Interviewer: The target is the attachment protein from Sphingomonadales, possibly just one domain of it: MKISDNTHVAVIDGERFVWLRNSGTEADPQLEAVDTPEMDGTNRSQGGQRHSITSGEPAGNDLDEAAHVAAVAEWLNHQAKTNKIENLIVVADKRSLGELRRHYHVELEQRLVGEIGKEMTNQSLGDITAAIAAA

The starting binder is a nanobody, numbered sequentially along its chain: QVQLQESGGGLVQAGGSLRLSCAGSGRTSEIAIVAWFRQAPGKEREFVSSIVLSRDTTVYRDSVKGRFTIARDNAANAVYLQMNSLKPEDTAVYYCAAFVPSPFAFYWGQGTQVTVSS

In silico complex, binder last:
């Protein structure tokens, strides 16, 4: 499938979430990692649990896989409701994708242009781009 | 700007029951998910249960499924964890956590001790 300019790509599994945007064109897509606001616990304490949804770090060590996927879905719903997503492609393993679909808000569904049932959170941005193009 | 207060911990004999409560203050209307975690001495913190507040969808770790129930208490603006058939292995500090999509944050309570004697 094609990746229009400014399309966001969510790459998700039961432990990780990678948040990407096409900063290039549809003809020449350039996926880049997008940071989200997060609680900064590094300067305050090592005792507080820090959960990074968008860094690609494993979040599942703190959460059950289904709870992790639900948190990602609720975050995506919020982005859609606040108009921070124009077009969305979701790339997730089939189990996580089934869980995500249980939580999609209608505003997110309206922005969803594609879903790919592949586990790709540990793949390069180039490989993710190629997998979307071939789908 | 979310503050969480756990209550209901204590000492109980094996086979007994306790109810933990997680009460929120501040911007509680923005909480999307409430979860319970626990940490036993010398062990890593582990997930126990969660509830998605918009849909009342619940998740449980396998070792507590059928014994623990997470639910909302709308009258108290709180989430509780009903713990039945308690085992010594359930002994831990129990933490409540709340996920807020904006500003994209997890908030943690201070914990409440649960001790299950044999």

How does it sit?

Designer: Mostly against a helical surface. The binder's Ile33 in CDR1 rests on the target's Ala70, Ala71 and Glu74, while its framework residues Phe37 and Phe47 cover the target loop around Leu63. CDR2 lies alongside, and CDR3 reaches the target's Ala71, Trp75 and His78. All structures and outcomes here are computed predictions about the interface, not measurements. Each trial is compared with the template, the best design so far.

Interviewer: What happens with Phe104→Asn + Phe106→Trp + Tyr107→Asn in CDR3?

Designer: It is predicted to bind better and becomes the template. Phe104 lay against the target's Ile53 and Trp75; asparagine keeps Trp75 and hydrogen-bonds to Thr54. As the pose shifts, position 106 trades the target's His51 and Leu63 for Ala71. Position 107 has no lasting contact either way. No single mutation can take the credit.

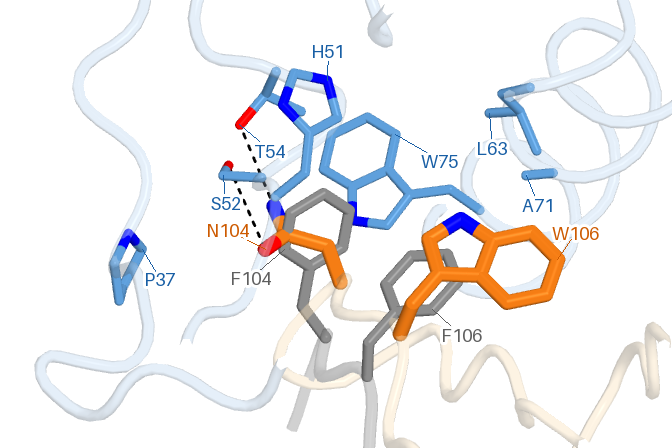
Phe104→Asn and Phe106→Trp near the target's Thr54, Ala71 and Trp75, with old side chains gray, new ones orange and target residues blue. Dashes in these pictures mark polar contacts in a single prediction; a bond that most other predictions lack is treated as absent in the text.

Interviewer: And Ser102→Gly, in the same loop?

Designer: This is predicted to be advantageous and is carried forward. Serine leaned on the target's His78, whereas glycine only grazes it and Pro37. The binder's Pro101 gains contact with the target's Glu74, so removing the side chain may let the loop settle.

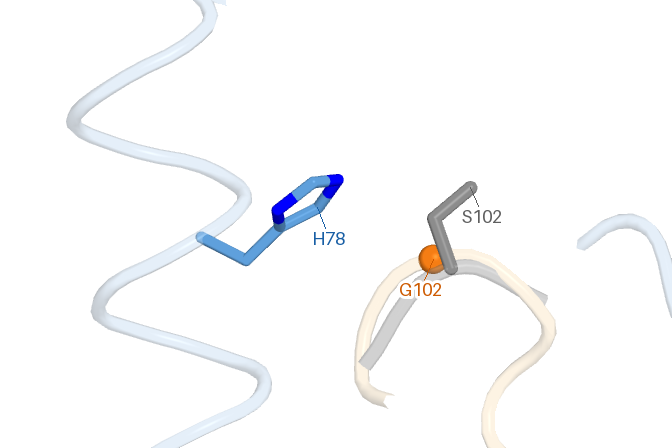
Ser102→Gly beside the target's His78.

Interviewer: What about Ile33→Asn in CDR1?

Designer: It is predicted to bind far worse, and no reliable pose emerges. Isoleucine covered the target's Ala70, Ala71 and Glu74. Alanine methyl groups offer a polar amide no hydrogen-bond partner, which may explain the loss.

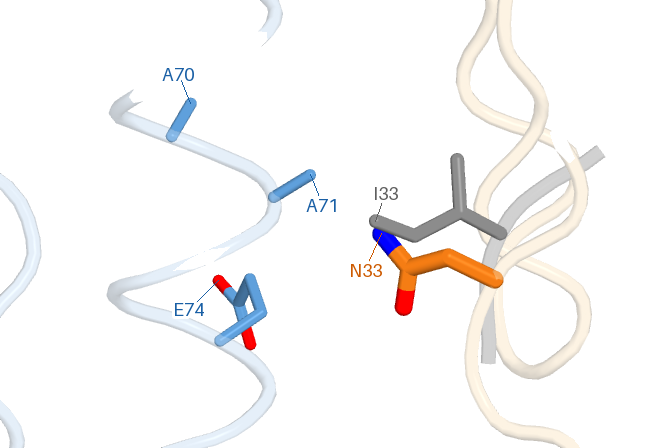
Ile33→Asn with the target's Ala70, Ala71 and Glu74.

Interviewer: How does Gly102→Thr fare?

Designer: The prediction is worse binding. Where glycine hardly touched the target, threonine meets Glu38 and hydrogen-bonds to His78. But the binder's Pro101 moves from the target's Glu74 to Trp75, so the new bond may come at the expense of the loop's fit.

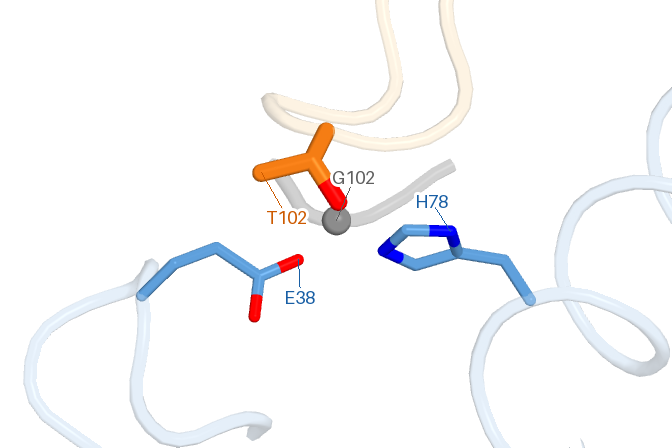
Gly102→Thr with the target's Glu38 and His78.

Interviewer: And Phe99→Val in CDR3?

Designer: That is predicted to be very damaging, leaving the binder's placement uncertain. The ring lay against the target's Ile53, Ala71 and Trp75. Valine is also hydrophobic but is probably too short to fill that space.

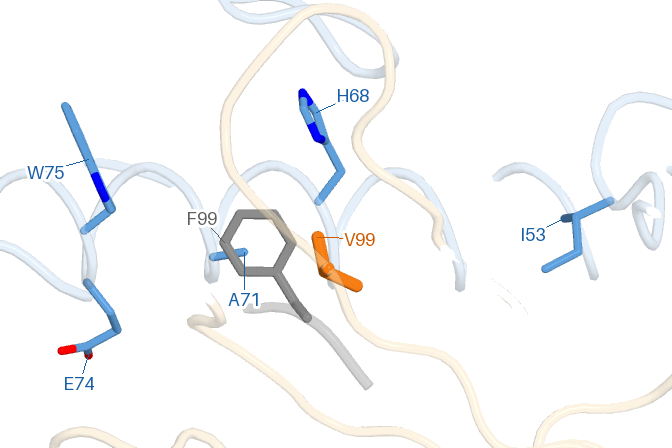
Phe99→Val among the target's Ile53, Ala71 and Trp75.

Interviewer: What does Thr57→Tyr do in CDR2?

Designer: It is predicted to bind better and joins the template. Threonine only brushed the target's Arg102 and His103; tyrosine rests against both and hydrogen-bonds to Glu99. A long ring tipped with a hydroxyl seems well suited to that polar patch. The pose shifts, and the binder's Phe47 and Val59 gain contact with the target's Leu63 and Asp64, respectively.

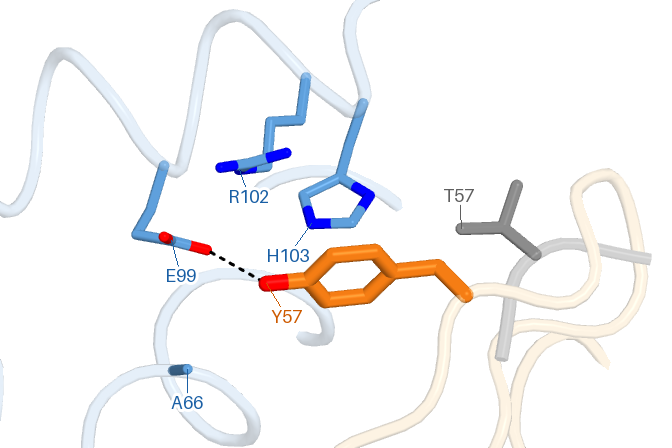
Thr57→Tyr with the target's Glu99, Arg102 and His103.

Interviewer: And Ser50→Ile, also in CDR2?

Designer: It is predicted to be damaging. Isoleucine presses on the target's Ala67, which serine scarcely reached. The pose moves, and although the binder's Arg61 picks up the target's Leu63, its Phe37, Val59 and Asn104 each lose a contact. The added bulk may push the surfaces out of register.

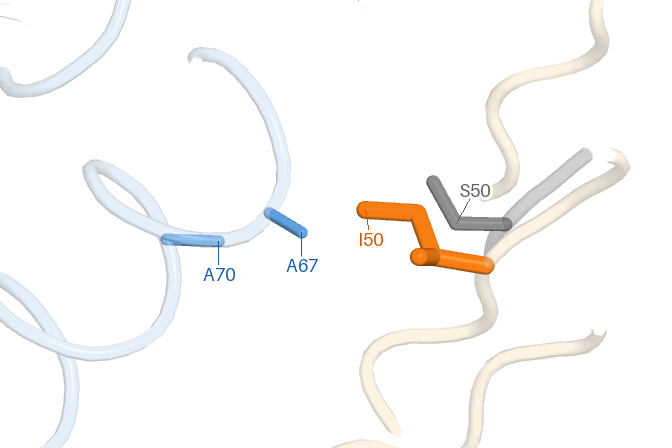
Ser50→Ile near the target's Ala67 and Ala70.

Interviewer: What about Gly102→Ser on the present template?

Designer: This reversion is predicted to bind worse. Serine regains the target's His78, and the shifted pose adds contacts for the binder's Asn104 and Trp106. However, Pro101 leaves the target's Glu74, Val59 leaves Asp64, and Asn104 leaves Met39. Again, a side chain here appears to unseat the loop.

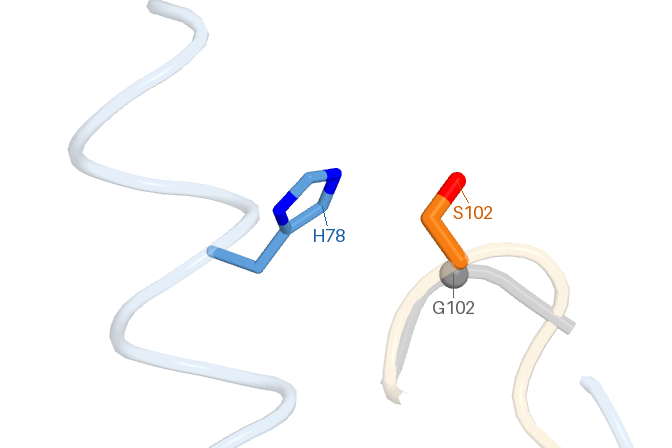
Gly102→Ser beside the target's His78, with the old binder laid onto the new pose.

Interviewer: How about Ile33→Thr?

Designer: Far worse binding is predicted. Threonine loses the target's Ala70 and Ala71 and only skims Glu74. The pose changes, breaking a salt bridge between the binder's Arg55 and that glutamate. Threonine branches like isoleucine but is probably too small and polar for this patch.

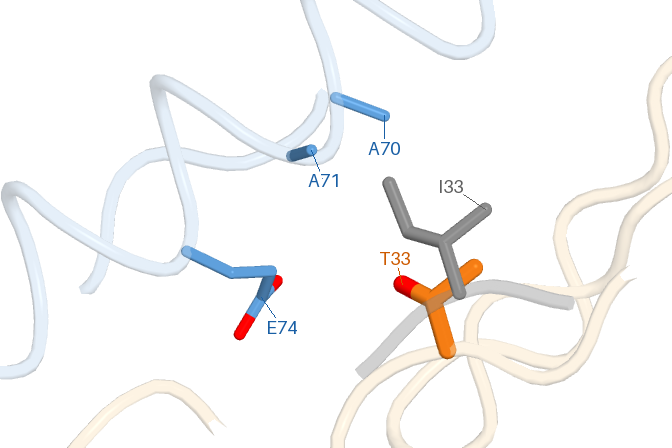
Ile33→Thr with the target's Ala70, Ala71 and Glu74.

Interviewer: And Asp56→Gly in CDR2?

Designer: It is predicted to be tolerated, with essentially no change, so the template keeps aspartate. Neither residue makes a consistent contact with the target.

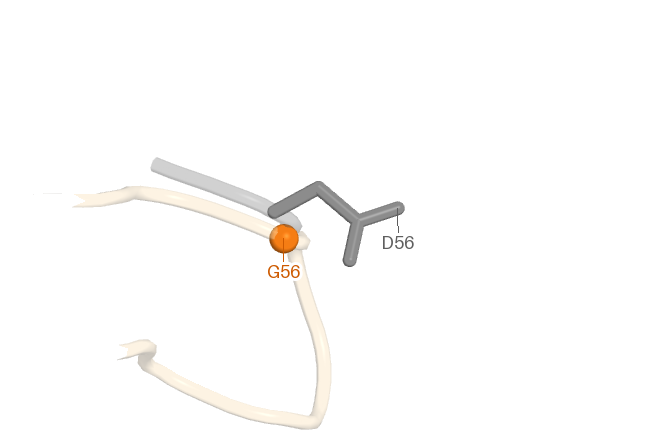
Asp56→Gly, with no target residue close enough to draw.

Interviewer: What comes of Tyr57→Ile + Phe99→Asn + Gly102→Asn?

Designer: Together they are predicted to bind far worse. Ile57 keeps the target's Arg102 and His103 but cannot hydrogen-bond to Glu99. Asn99 hardly reaches the target's Ala71, where the ring sat, and Asn102 leans on His78. In the altered pose the binder's Arg55 swaps its salt bridge for a bond to the target's Tyr104 backbone. Any of the three could contribute.

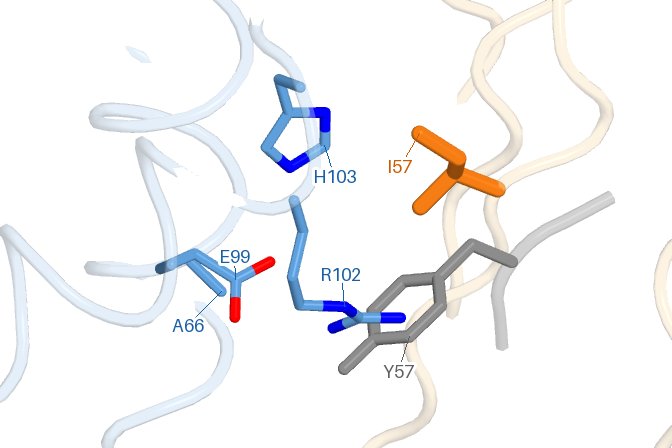
Tyr57→Ile with the target's Glu99, Arg102 and His103.

Interviewer: And Tyr57→Arg + Gly102→Asp + Asn104→Asp?

Designer: That set is predicted to be damaging. Arg57 loses the bond to the target's Glu99 and brings positive charge close to its Arg102. Asp102 meets the target's His78, while Asp104 gives up Met39 and forms hydrogen bonds to Ser52 and Thr54. The pose shifts and the binder's Pro101 loses its Glu74 contact. Repulsion and loop displacement may outweigh the new bonds, though the effects cannot be separated.

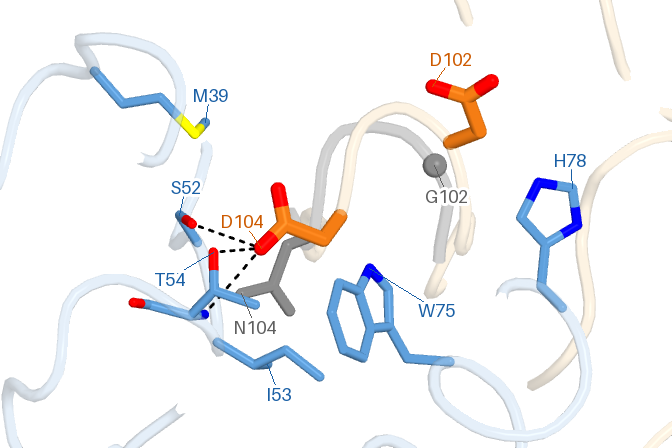
Asn104→Asp and Gly102→Asp with the target's Ser52, Thr54, Trp75 and His78.

Interviewer: What about Val52→Ser + Phe99→Asp + Gly102→Ala?

Designer: It is predicted to bind far worse, with no dependable pose. Val52 and Gly102 touched the target only lightly, while Phe99 covered its Ala71. A charge on that nonpolar spot is a plausible cause, but is not isolated here.

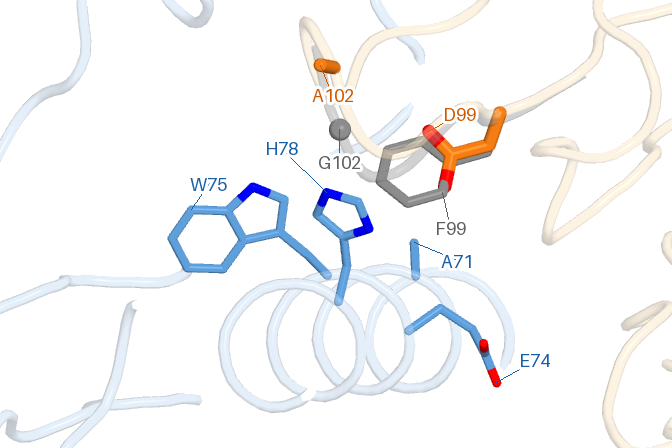
Phe99→Asp and Gly102→Ala near the target's Ala71, Trp75 and His78, with the variant laid onto the earlier pose.

Interviewer: And Ile33→Phe?

Designer: This is predicted to be very damaging. The ring keeps the target's Ala70 but trades Ala71 and Glu74 for Ala67. The binder shifts, losing its Arg55 salt bridge and its Pro101 contact with the target's Glu74. The site appears to need the right shape as well as hydrophobicity.

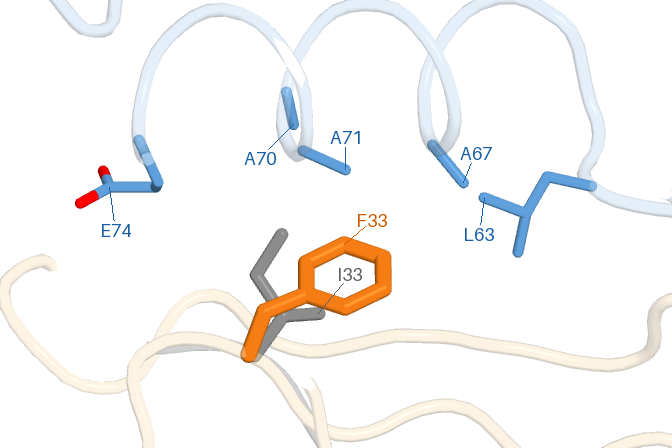
Ile33→Phe with the target's Ala67, Ala70, Ala71 and Glu74.

Interviewer: How does Tyr57→Val do?

Designer: Valine is predicted to bind worse. It loses the hydrogen bond to the target's Glu99 and only grazes Arg102 and His103, much like the original threonine. New contacts from the binder's Trp106 in the shifted pose apparently do not make up for the lost reach.

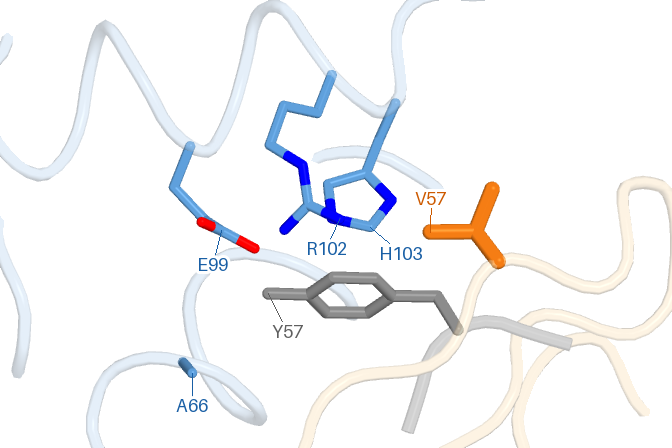
Tyr57→Val with the target's Glu99, Arg102 and His103.

Interviewer: And Ile33→Trp + Val52→Ile + Arg55→Ala?

Designer: The combination is predicted to be very damaging and yields no trustworthy pose. Tryptophan may crowd the alanine patch, and isoleucine enlarges the lightly touching Val52. Alanine cannot keep Arg55's salt bridge to the target's Glu74 or its hydrogen bonds to His103. Their individual shares are unknown.

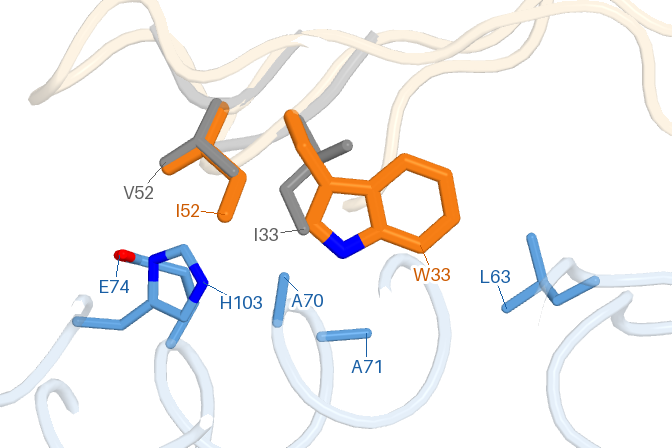
Ile33→Trp and Val52→Ile near the target's Ala70, Glu74 and His103, with the variant laid onto the earlier pose.

Interviewer: What about Pro101→Asp in CDR3?

Designer: It is predicted to bind far worse, and the pose is unresolved. Proline sat against the target's Glu74 and His78. Aspartate would put like charges together and remove a ring that may stiffen the loop.

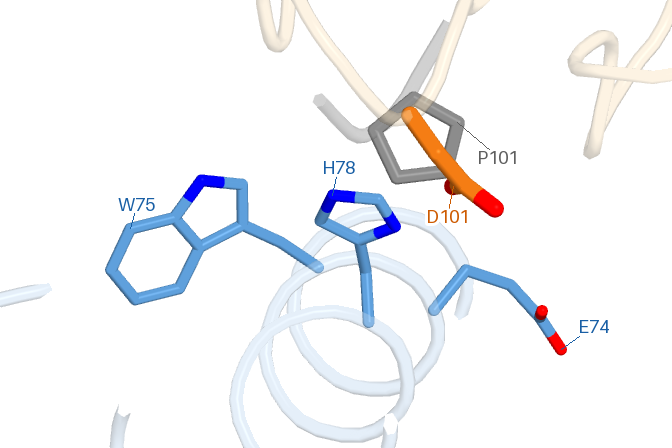
Pro101→Asp near the target's Glu74 and His78, with the variant laid onto the earlier pose.

Interviewer: Which design comes out best?

Designer: The one with Thr57→Tyr + Ser102→Gly + Phe104→Asn + Phe106→Trp + Tyr107→Asn. It is predicted to bind far better than the start, with moderate confidence in the interface. Its sequence is: QVQLQESGGGLVQAGGSLRLSCAGSGRTSEIAIVAWFRQAPGKEREFVSSIVLSRDYTVYRDSVKGRFTIARDNAANAVYLQMNSLKPEDTAVYYCAAFVPGPNAWNWGQGTQVTVSS

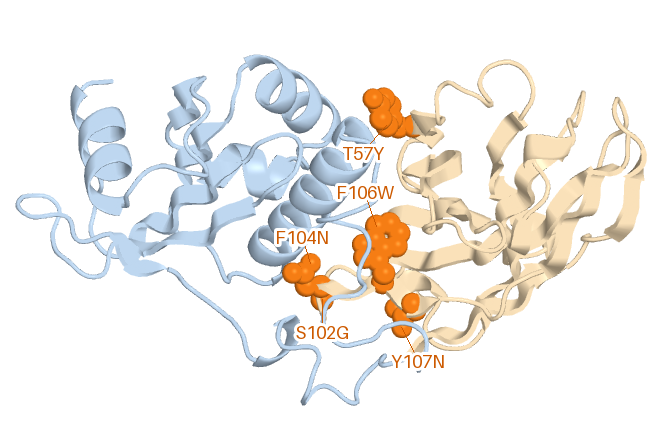
The final complex, with the target pale blue, the binder pale orange and side chains that differ from the start as orange spheres.

Interviewer: So what does this target want from a binder?

Designer: The predictions favor isoleucine at binder position 33 and phenylalanine at 99, covering the target's Ala70 and Ala71 between them. They favor tyrosine at 57 to reach the target's Glu99, Arg102 and His103, proline at 101 against Glu74 and His78, and glycine at 102.

Other contacts are present but not tested singly. The binder's Arg55 pairs with the target's Glu74, and Asn104 rests on Met39 and Trp75. Its Phe37, Phe47 and Trp106 surround the target's Leu63, and its Arg45 pairs with Asp62.

The predictions argue against polar or oversized residues at binder position 33, shorter ones at 57 and 99, bulk at 50, aspartate at 101 and a side chain at 102. An added contact can be a poor trade when it displaces others.